# Mutating a minibinder against a DUF86 protein

The target is a DUF86 domain-containing protein from Euryarchaeota.

Target sequence: MRDPLLYVEDILEAIEKIKRYTEGMEFEDFEDEKTVDAVICNLEIIGEAVKNLPEEFKEMHPDVPWKEIAGMRDRLIHAYFGVDLSIVWYTIKNDLDDIEFRLKSILEGQR

Starting binder sequence: MTEAELLGAYRQRLLGLLNQYLAESKRARSSDDRRRARDRFEDQAEDAWDEYQRELRRERARQ

Predicted complex (target, then binder):
């Protein structure tokens, strides 16, 4: 069995990279192709990691919005093909901090 | 190739690299192996971007 905490670590790293890539930006700055694509790739990484987590692990941590995190991937299909950057931007600015906090709490609880 | 076609080819390559990374990461047994897979993906993605930029400049020079 794969240690589910490795997937949690992958999610946290992807969040950290998104924050670094968009540091100091406003929405009006969020249009550089390279930056947008890098953010989208990291959001895909997050969604895939959640899909790989065992359901029992997710049930042990019901305070984490696992379905909403996985749903970010579905919203990004639209961003990638018909790009609605405002949806991507709201995810970055409104959702990632709470997700990060809850996942860090999981890792700290294992100590 | 048109500029739209060059962008499409770059993004298709980027998606391929991402899928390769996801497969490698799923098989990895240690944090170090997962980190190495991520570093490889980022290096390859940078190479893909650089190649796309070179092709874009060539196409614009023909116009």
């Amino acid at each position: 069995m794969r240690d589910p905490l490795l997937y949690v670590e992958d999610i946290l790293e992807a969040i950290e990279k998104i924050k670094r890539y968009t540091e100091g930006m406003e929405f009006e700055d969020f249009e550089d192709e390279k930056t947008v694509d890098a953010v989208i790739c990291n959001l895909e990484i997050i969604g895939e990691a959640v899909k790989n987590l065992p359901e029992e692990f997710k049930e042990m941590h019901p305070d984490v919005p696992w379905k909403e995190i996985a749903g970010m991937r579905d919203r990004l299909i639209h961003a990638y093909f018909g790009v609605d950057l405002s949806i991507v931007w709201y995810t970055i600015k409104n959702d990632l901090d709470d997700i990060e906090f809850r996942l860090k709490s999981i890792l700290e609880g294992q100590r | 190739m048109t500029e739209a076609e060059l962008l499409g080819a770059y993004r298709q390559r980027l998606l391929g690299l991402l899928n390769q990374y996801l497969a490698e990461s799923k098989r990895a047994r240690s944090s170090d192996d997962r980190r190495r897979a991520r570093d490889r993906f980022e290096d390859q993605a940078e190479d893909a971007w650089d190649e796309y930029q070179r092709e874009l400049r060539r196409e614009r020079a023909r116009q």

Every structure here, like every gain, loss or tie, is a computational estimate rather than a measurement.

## Round 1: Y21R and K26M

What do Y21R and K26M together do to the binder's recognition of its target?

Prediction: Recognition suffers badly. The starting design remains the reference, the best design so far, on which each round builds.

The binder's Tyr21, in helix 1, rests against the target's Ile45, while its Lys26 only grazes the target's Tyr7 and Asn52. The variant cannot be placed reliably on the target. Trading an aromatic ring for a charge beside a nonpolar isoleucine is a plausible cause, but the two mutations are not tested separately.

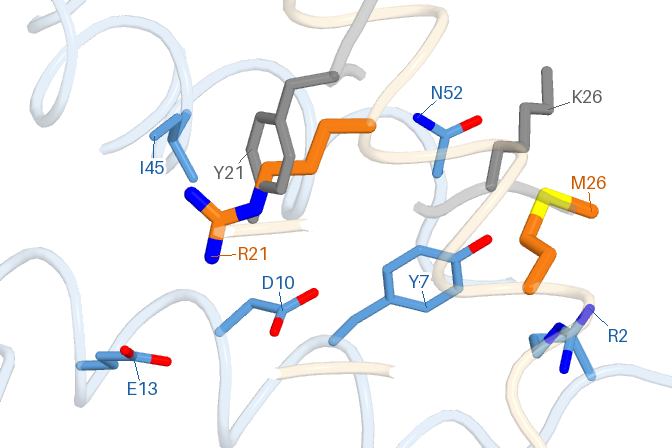
Y21R and K26M, with old side chains in gray, new ones in orange, and target residues including Tyr7, Ile45 and Asn52 in blue. Each close-up shows one of several predicted models, with close polar atoms joined by dashes; the text follows the consensus of the predictions, so the two can differ.

## Round 2: L18F and Y52Q

True or false: compared with the reference, L18F with Y52Q changes binding very little?

Prediction: False. Modelled binding deteriorates sharply, and both mutations are dropped.

Leu18 of binder helix 1 nestles among the target's Cys41, Glu44 and Ile45, whereas Tyr52 of helix 2 just brushes the target's Glu33. No convincing complex emerges for the variant. A rigid phenylalanine may be too bulky for the leucine's space, although losing the tyrosine could also matter.

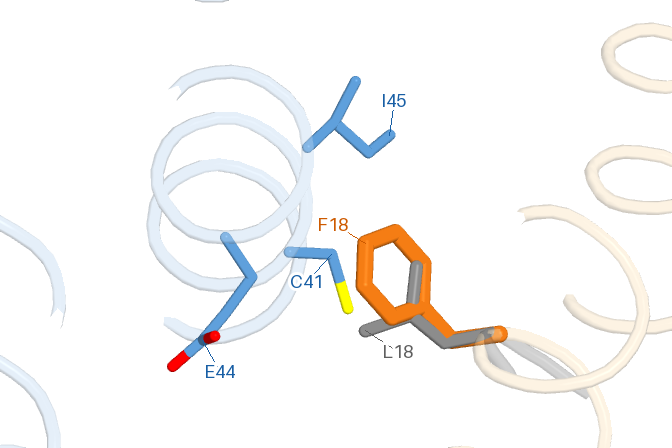
L18F, with the variant laid onto the reference pose beside target Cys41, Glu44 and Ile45.

## Round 3: S31R

If we make S31R, does the binder lose its grip?

Prediction: No, its grip is expected to tighten, and S31R enters the reference.

Ser31, at the start of binder helix 2, scarcely reaches the target's Leu6 and Glu9. The longer, positively charged arginine forms a salt bridge with Glu9, which probably explains the gain. Nearby, the binder's Arg34 also comes to lie against the target's Arg2.

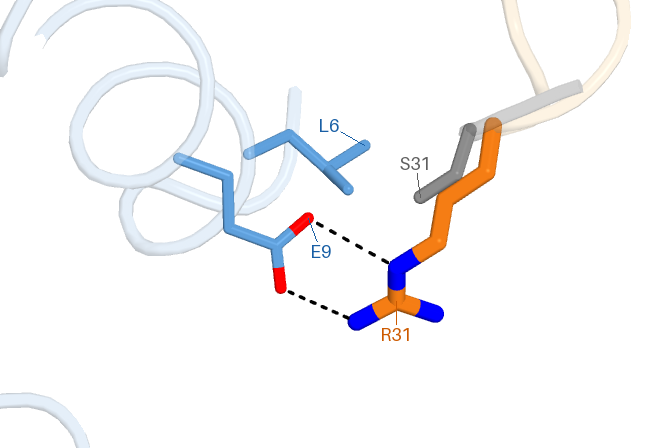
S31R beside target Leu6 and Glu9.

## Round 4: L18K

Should we worry that L18K might wreck binding?

Prediction: Yes, binding is predicted to become far worse, so the leucine stays.

In place of leucine's fit against the target's Cys41, Glu44 and Ile45, we get no dependable binding arrangement. One might expect lysine to pair with Glu44, but the cost of burying a charge in this snug spot probably outweighs any attraction. This single mutation shows that position 18 is sensitive in its own right.

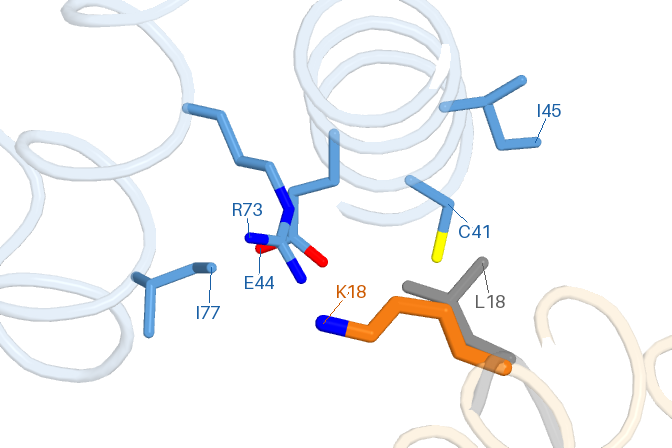
L18K superimposed on the reference pose, with target Cys41, Glu44, Ile45, Arg73 and Ile77.

## Round 5: L14Y and R34D

How well does a binder carrying L14Y and R34D recognise the target?

Prediction: Computed recognition is much poorer, and neither mutation is kept.

The binder's Leu14, in helix 1, covers the target's Asp37 and Cys41. Its Arg34, in helix 2, leans on the target's Arg2 and Leu6, hydrogen-bonds to the Leu6 backbone and forms a salt bridge with Asp10. The variant's placement is too uncertain to read contacts from. Aspartate would likely repel Asp10 and tyrosine might crowd Cys41, so either could be responsible.

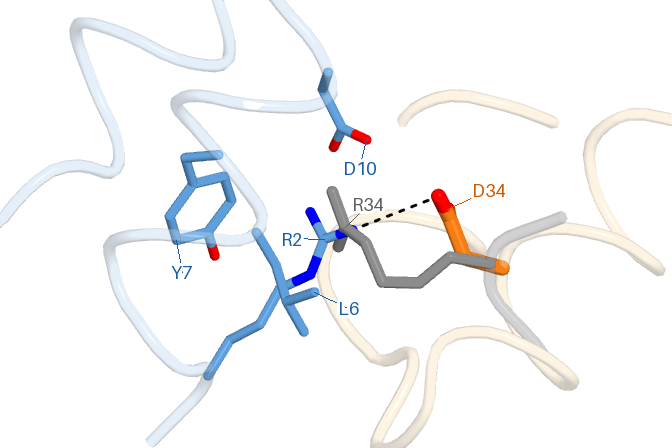
R34D among target Arg2, Leu6, Tyr7 and Asp10.

## Round 6: A28L

True or false: A28L makes little difference to binding?

Prediction: False. Predicted binding improves, and this variant becomes the reference.

Ala28 sits in the loop between the binder's helices and has no consistent partner. Leucine makes only glancing contact with the target's Arg2. Meanwhile, binder Lys26 settles against target Asn52, and binder Arg34 stops leaning on Arg2. So light a touch hardly explains the gain, which may come from a small adjustment around the loop.

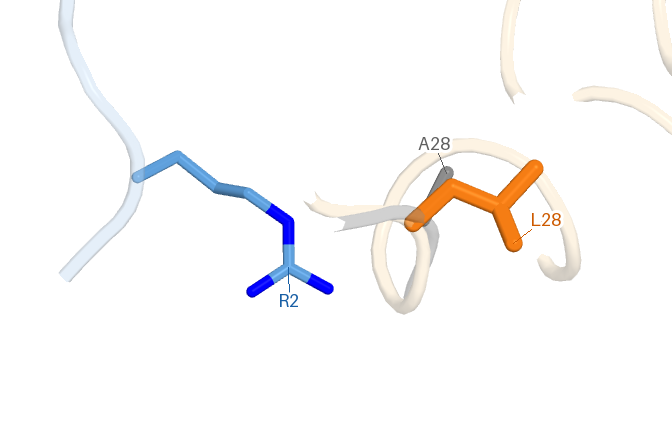
A28L near target Arg2.

## Round 7: Y10V and R38K

Would Y10V with R38K loosen the binder's hold?

Prediction: Yes, the modelled hold loosens greatly, and the reference stands.

Tyr10 in binder helix 1 only skims the target's Asp37. Arg38 in helix 2 lies against the target's Ile45 and Lys17, despite the latter's like charge, and hydrogen-bonds to Asn42. The variant yields no trustworthy complex. Lysine keeps the charge but lacks arginine's flat, hydrogen-bonding guanidinium group, so charge alone may be insufficient here. We cannot exclude a cost from Y10V.

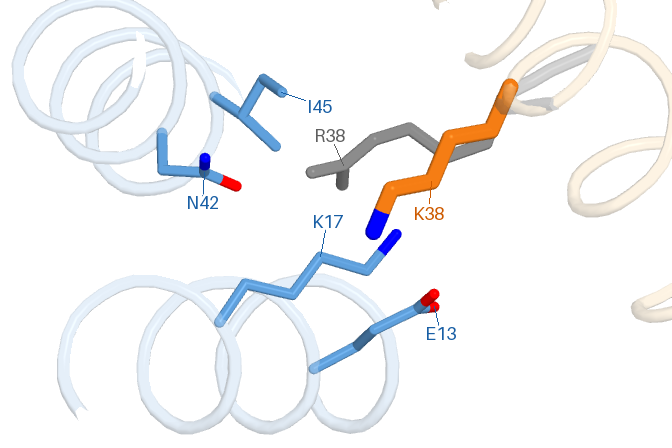
R38K overlaid on the reference pose, with target Glu13, Lys17, Asn42 and Ile45.

## Round 8: L22F and E42D

Is there reason to fear that L22F and E42D spoil binding?

Prediction: No, they are expected to enhance it, and both are carried forward.

In binder helix 1, Leu22 touches the target's Ile45 and Glu48, and phenylalanine extends that coverage to Glu44. In helix 2, the shorter Asp42 preserves the salt bridge to the target's Lys17. The broader ring is a tempting explanation, though neither mutation is tested alone.

Other contacts shift too. The binder's Arg11 gains a salt bridge to target Glu33, and its Arg31 now also presses against target Glu9. Binder Leu14 leaves target Asp37, and hydrogen bonds from binder Lys26 and Tyr52 to target Arg2 and Glu33, respectively, disappear.

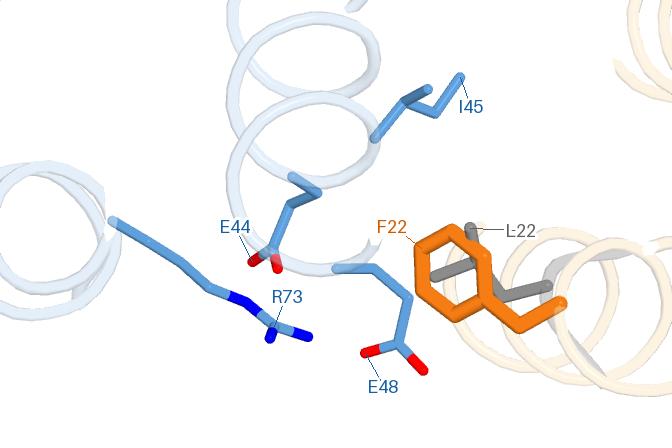
L22F with target Glu44, Ile45, Glu48 and Arg73.

## Round 9: R11Y

Can you work out how R11Y affects recognition?

Prediction: Recognition is computed to suffer, so Arg11 is retained.

From binder helix 1, Arg11 forms salt bridges with the target's Glu33 and Asp37. Tyrosine gives these up and rests on the target's Tyr80, while the binder's Tyr10 gains packing and a hydrogen bond with Asp37. These neutral contacts apparently cannot replace a positive charge facing an acidic patch.

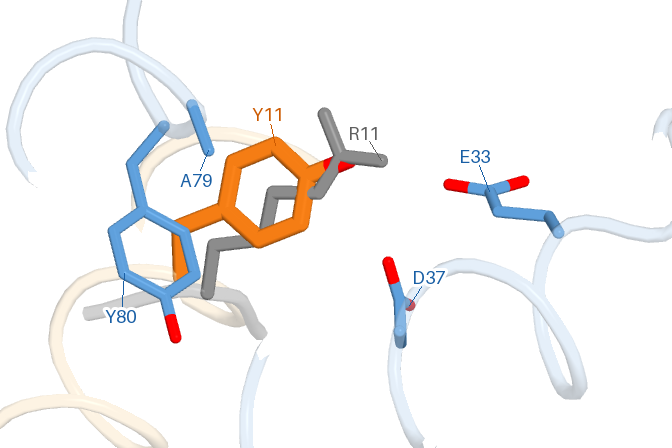
R11Y with target Glu33, Asp37, Ala79 and Tyr80.

## Round 10: E51R

True or false: E51R leaves binding much as it is in the reference?

Prediction: True. Expected binding is about the same, and the mutation is not adopted.

Neither glutamate nor arginine at this position in binder helix 2 makes a lasting contact with the target. Even a charge reversal can pass unnoticed, presumably because it has no partner across the interface.

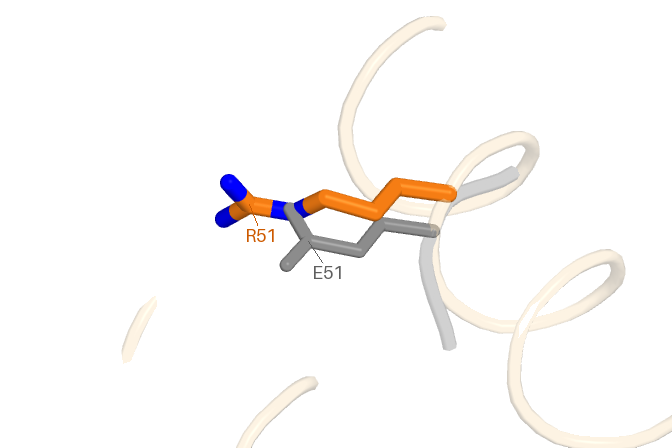
E51R, with no target residue near enough to be drawn.

## Round 11: L15S and R29D

Does the grip slip if we introduce L15S and R29D?

Prediction: No, the predicted grip tightens, and both mutations join the reference.

Position 15 in binder helix 1 has no regular target contact as either leucine or serine. In the loop, Arg29 only grazes the target's Leu6, whereas Asp29 forms a salt bridge with the target's Arg2. Binder Lys26 and Leu28 also gain backbone hydrogen bonds with Arg2. On the other hand, binder Arg34 now sits near that positive charge, and binder Arg11 loses its bridge to target Glu33. The new network around Arg2 is the likelier source of the gain, but L15S may contribute.

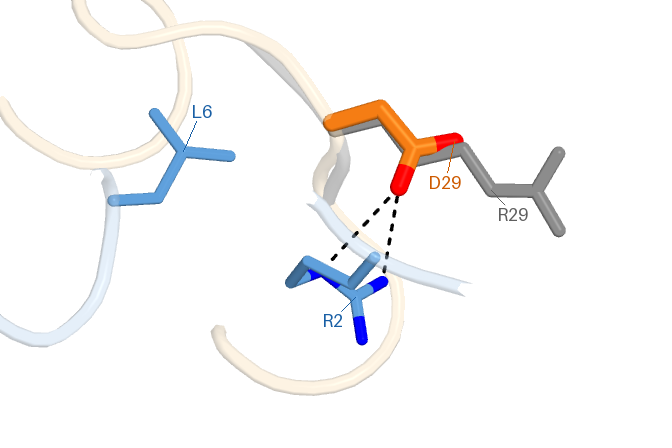
R29D beside target Arg2 and Leu6.

## Round 12: S25M

Should S25M make us nervous about binding?

Prediction: No, it seems to leave modelled binding alone. The reference keeps Ser25.

This serine, late in binder helix 1, lightly touches the target's Arg2. Methionine also reaches the target's Asp10, but both contacts are marginal. Extra length seems to buy little without a firm interaction.

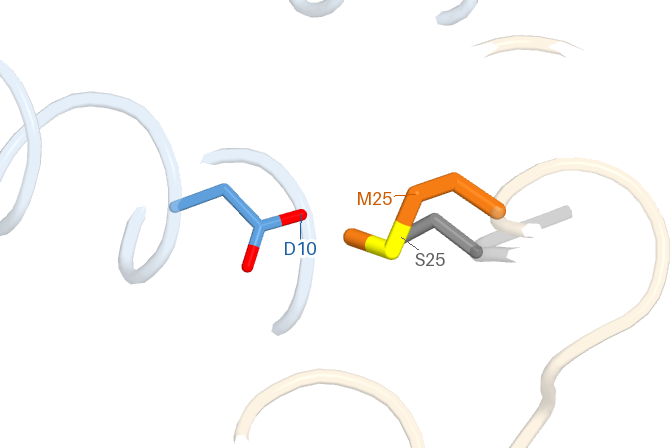
S25M near target Asp10.

## Round 13: R31V and R38F

What happens to recognition when R31V and R38F come together?

Prediction: Recognition is expected to fall steeply, and both arginines stay.

Both sites lie in binder helix 2. Val31 still touches the target's Glu9 but cannot form the salt bridge. Phe38 spreads across the target's Glu13, Ala14, Lys17 and Ile45, yet loses arginine's hydrogen bond to Asn42. Binder Asp39 picks up a salt bridge with Lys17. The lost polar interactions appear to matter more than these additions, though we cannot divide the blame between the two sites.

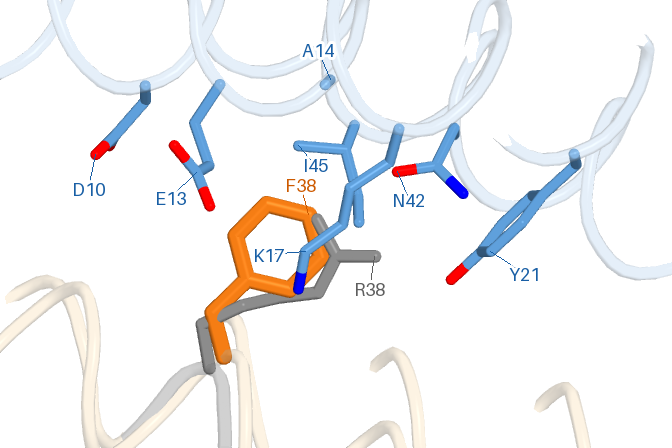
R38F with target residues including Glu13, Ala14, Lys17, Asn42 and Ile45.

## Round 14: R27Q

True or false: binding hardly changes with R27Q?

Prediction: True. Computed binding is essentially level, and the reference is unchanged.

At the end of binder helix 1, arginine and glutamine alike only brush the target's Arg2. Removing a positive charge near another might seem helpful, but these two are probably too loosely associated for it to count.

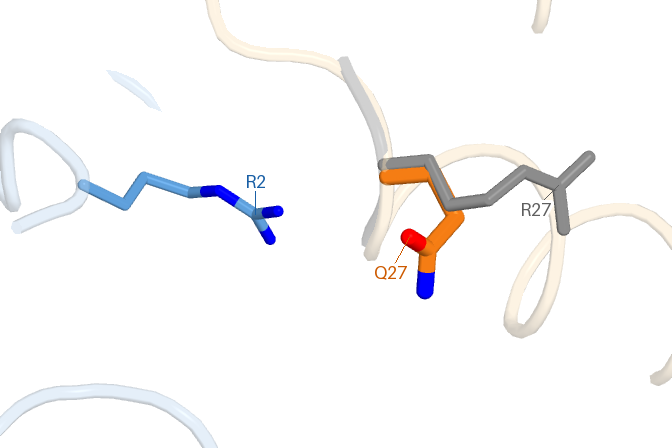
R27Q near target Arg2.

## Round 15: D42N

Would the D42N variant hold the target less firmly?

Prediction: Yes, its hold is predicted to weaken, so Asp42 remains.

Asparagine is nearly the same size as aspartate, making this a fairly clean test of charge. The salt bridge from binder helix 2 to the target's Lys17 vanishes, and Asn42 finds no stable partner. The binder's Arg38 also parts from Lys17, suggesting that the acid helps those two positive side chains sit together.

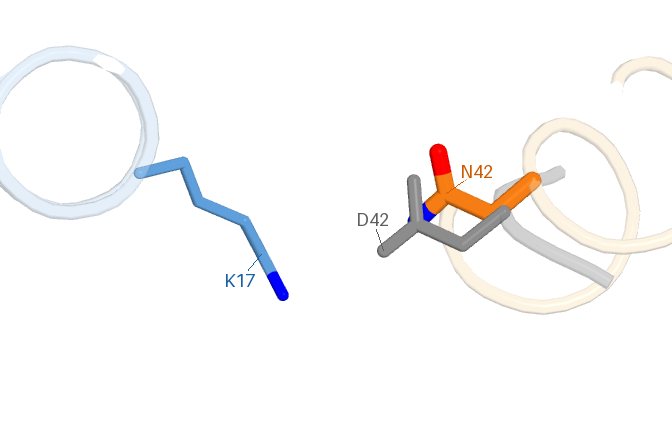
D42N beside target Lys17.

## Round 16: K26R and R27Q

Need we be concerned that K26R with R27Q damages binding?

Prediction: No, predicted binding stays about the same. Neither mutation is taken up.

Near the end of binder helix 1, Arg26 keeps lysine's backbone hydrogen bond with the target's Arg2 and adds a salt bridge to the target's Glu48. Gln27 again only skims Arg2. The added bridge brings no clear benefit, perhaps because water competes well for charges at the edge of an interface.

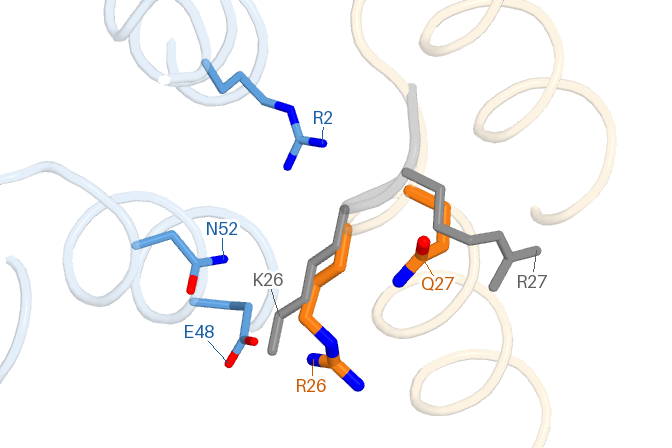
K26R and R27Q with target Arg2, Glu48 and Asn52.

## Round 17: L28A and D42K

How would you expect L28A and D42K to affect recognition?

Prediction: Modelled recognition suffers severely, and both mutations are discarded.

In the reference, the binder's loop residue Leu28 has a backbone hydrogen bond with target Arg2, and its Asp42 pairs with target Lys17. The variant has no credible bound position. Since neutralising Asp42 already hurts, placing a positive charge opposite Lys17 probably hurts more. L28A also undoes an earlier gain, so both may contribute.

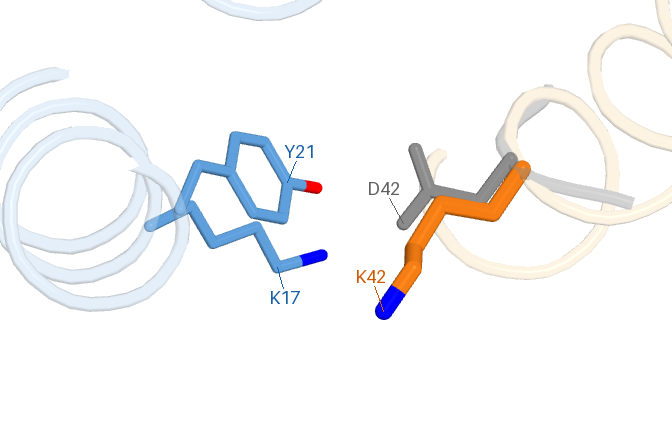
D42K laid onto the reference pose, beside the target's Lys17 and Tyr21.

## The best design

The best design is the reference established in round 11. It carries L15S, L22F, A28L, R29D, S31R and E42D, and it is predicted to bind far better than the start, with a confidently modelled interface.

Final binder sequence: MTEAELLGAYRQRLSGLLNQYFAESKRLDSRDDRRRARDRFDDQAEDAWDEYQRELRRERARQ

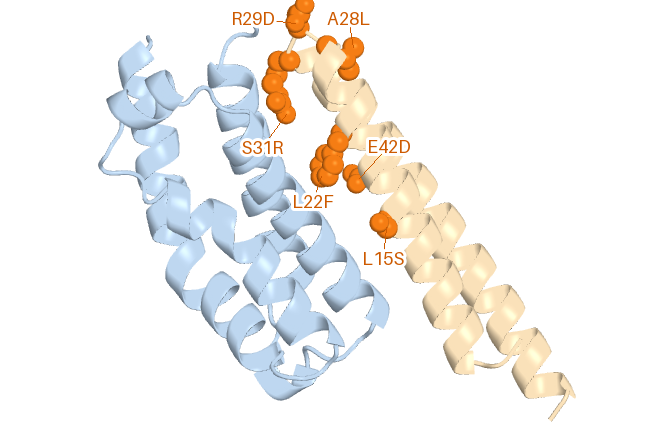
The whole final complex, with the target in pale blue, the binder in pale orange, and side chains that differ from the start as orange spheres.

## What does this target want from a binder?

The predictions favor a largely nonpolar stripe on binder helix 1, where Leu14, Leu18, Tyr21 and Phe22 cover the target's Cys41, Glu44, Ile45 and Glu48. Leucine suits position 18, while position 22 accommodates an aromatic ring.

Around that stripe, they favor complementary charges. Binder arginines at 11, 31 and 34 meet the target's Asp37, Glu9 and Asp10, and binder aspartates at 29 and 42 meet its Arg2 and Lys17. Single mutations support the choices at 11, 31 and 42, as well as leucine over alanine at loop position 28. The binder's Arg38 combines packing with a hydrogen bond to target Asn42. Binder Phe41, Glu46 and Trp49 engage the target's Cys41, Lys34 and Glu33, but no round tests them.

The predictions argue against lysine at 18 and against removing the charge at 11 or 42. Larger rings at 14 and 18, arginine at 21, an acid at 34 and replacements for Arg38 also look risky, although that evidence comes from paired mutations. The substitutions tried at 25, 26, 27 and 51 make little predicted difference, even when one adds a salt bridge.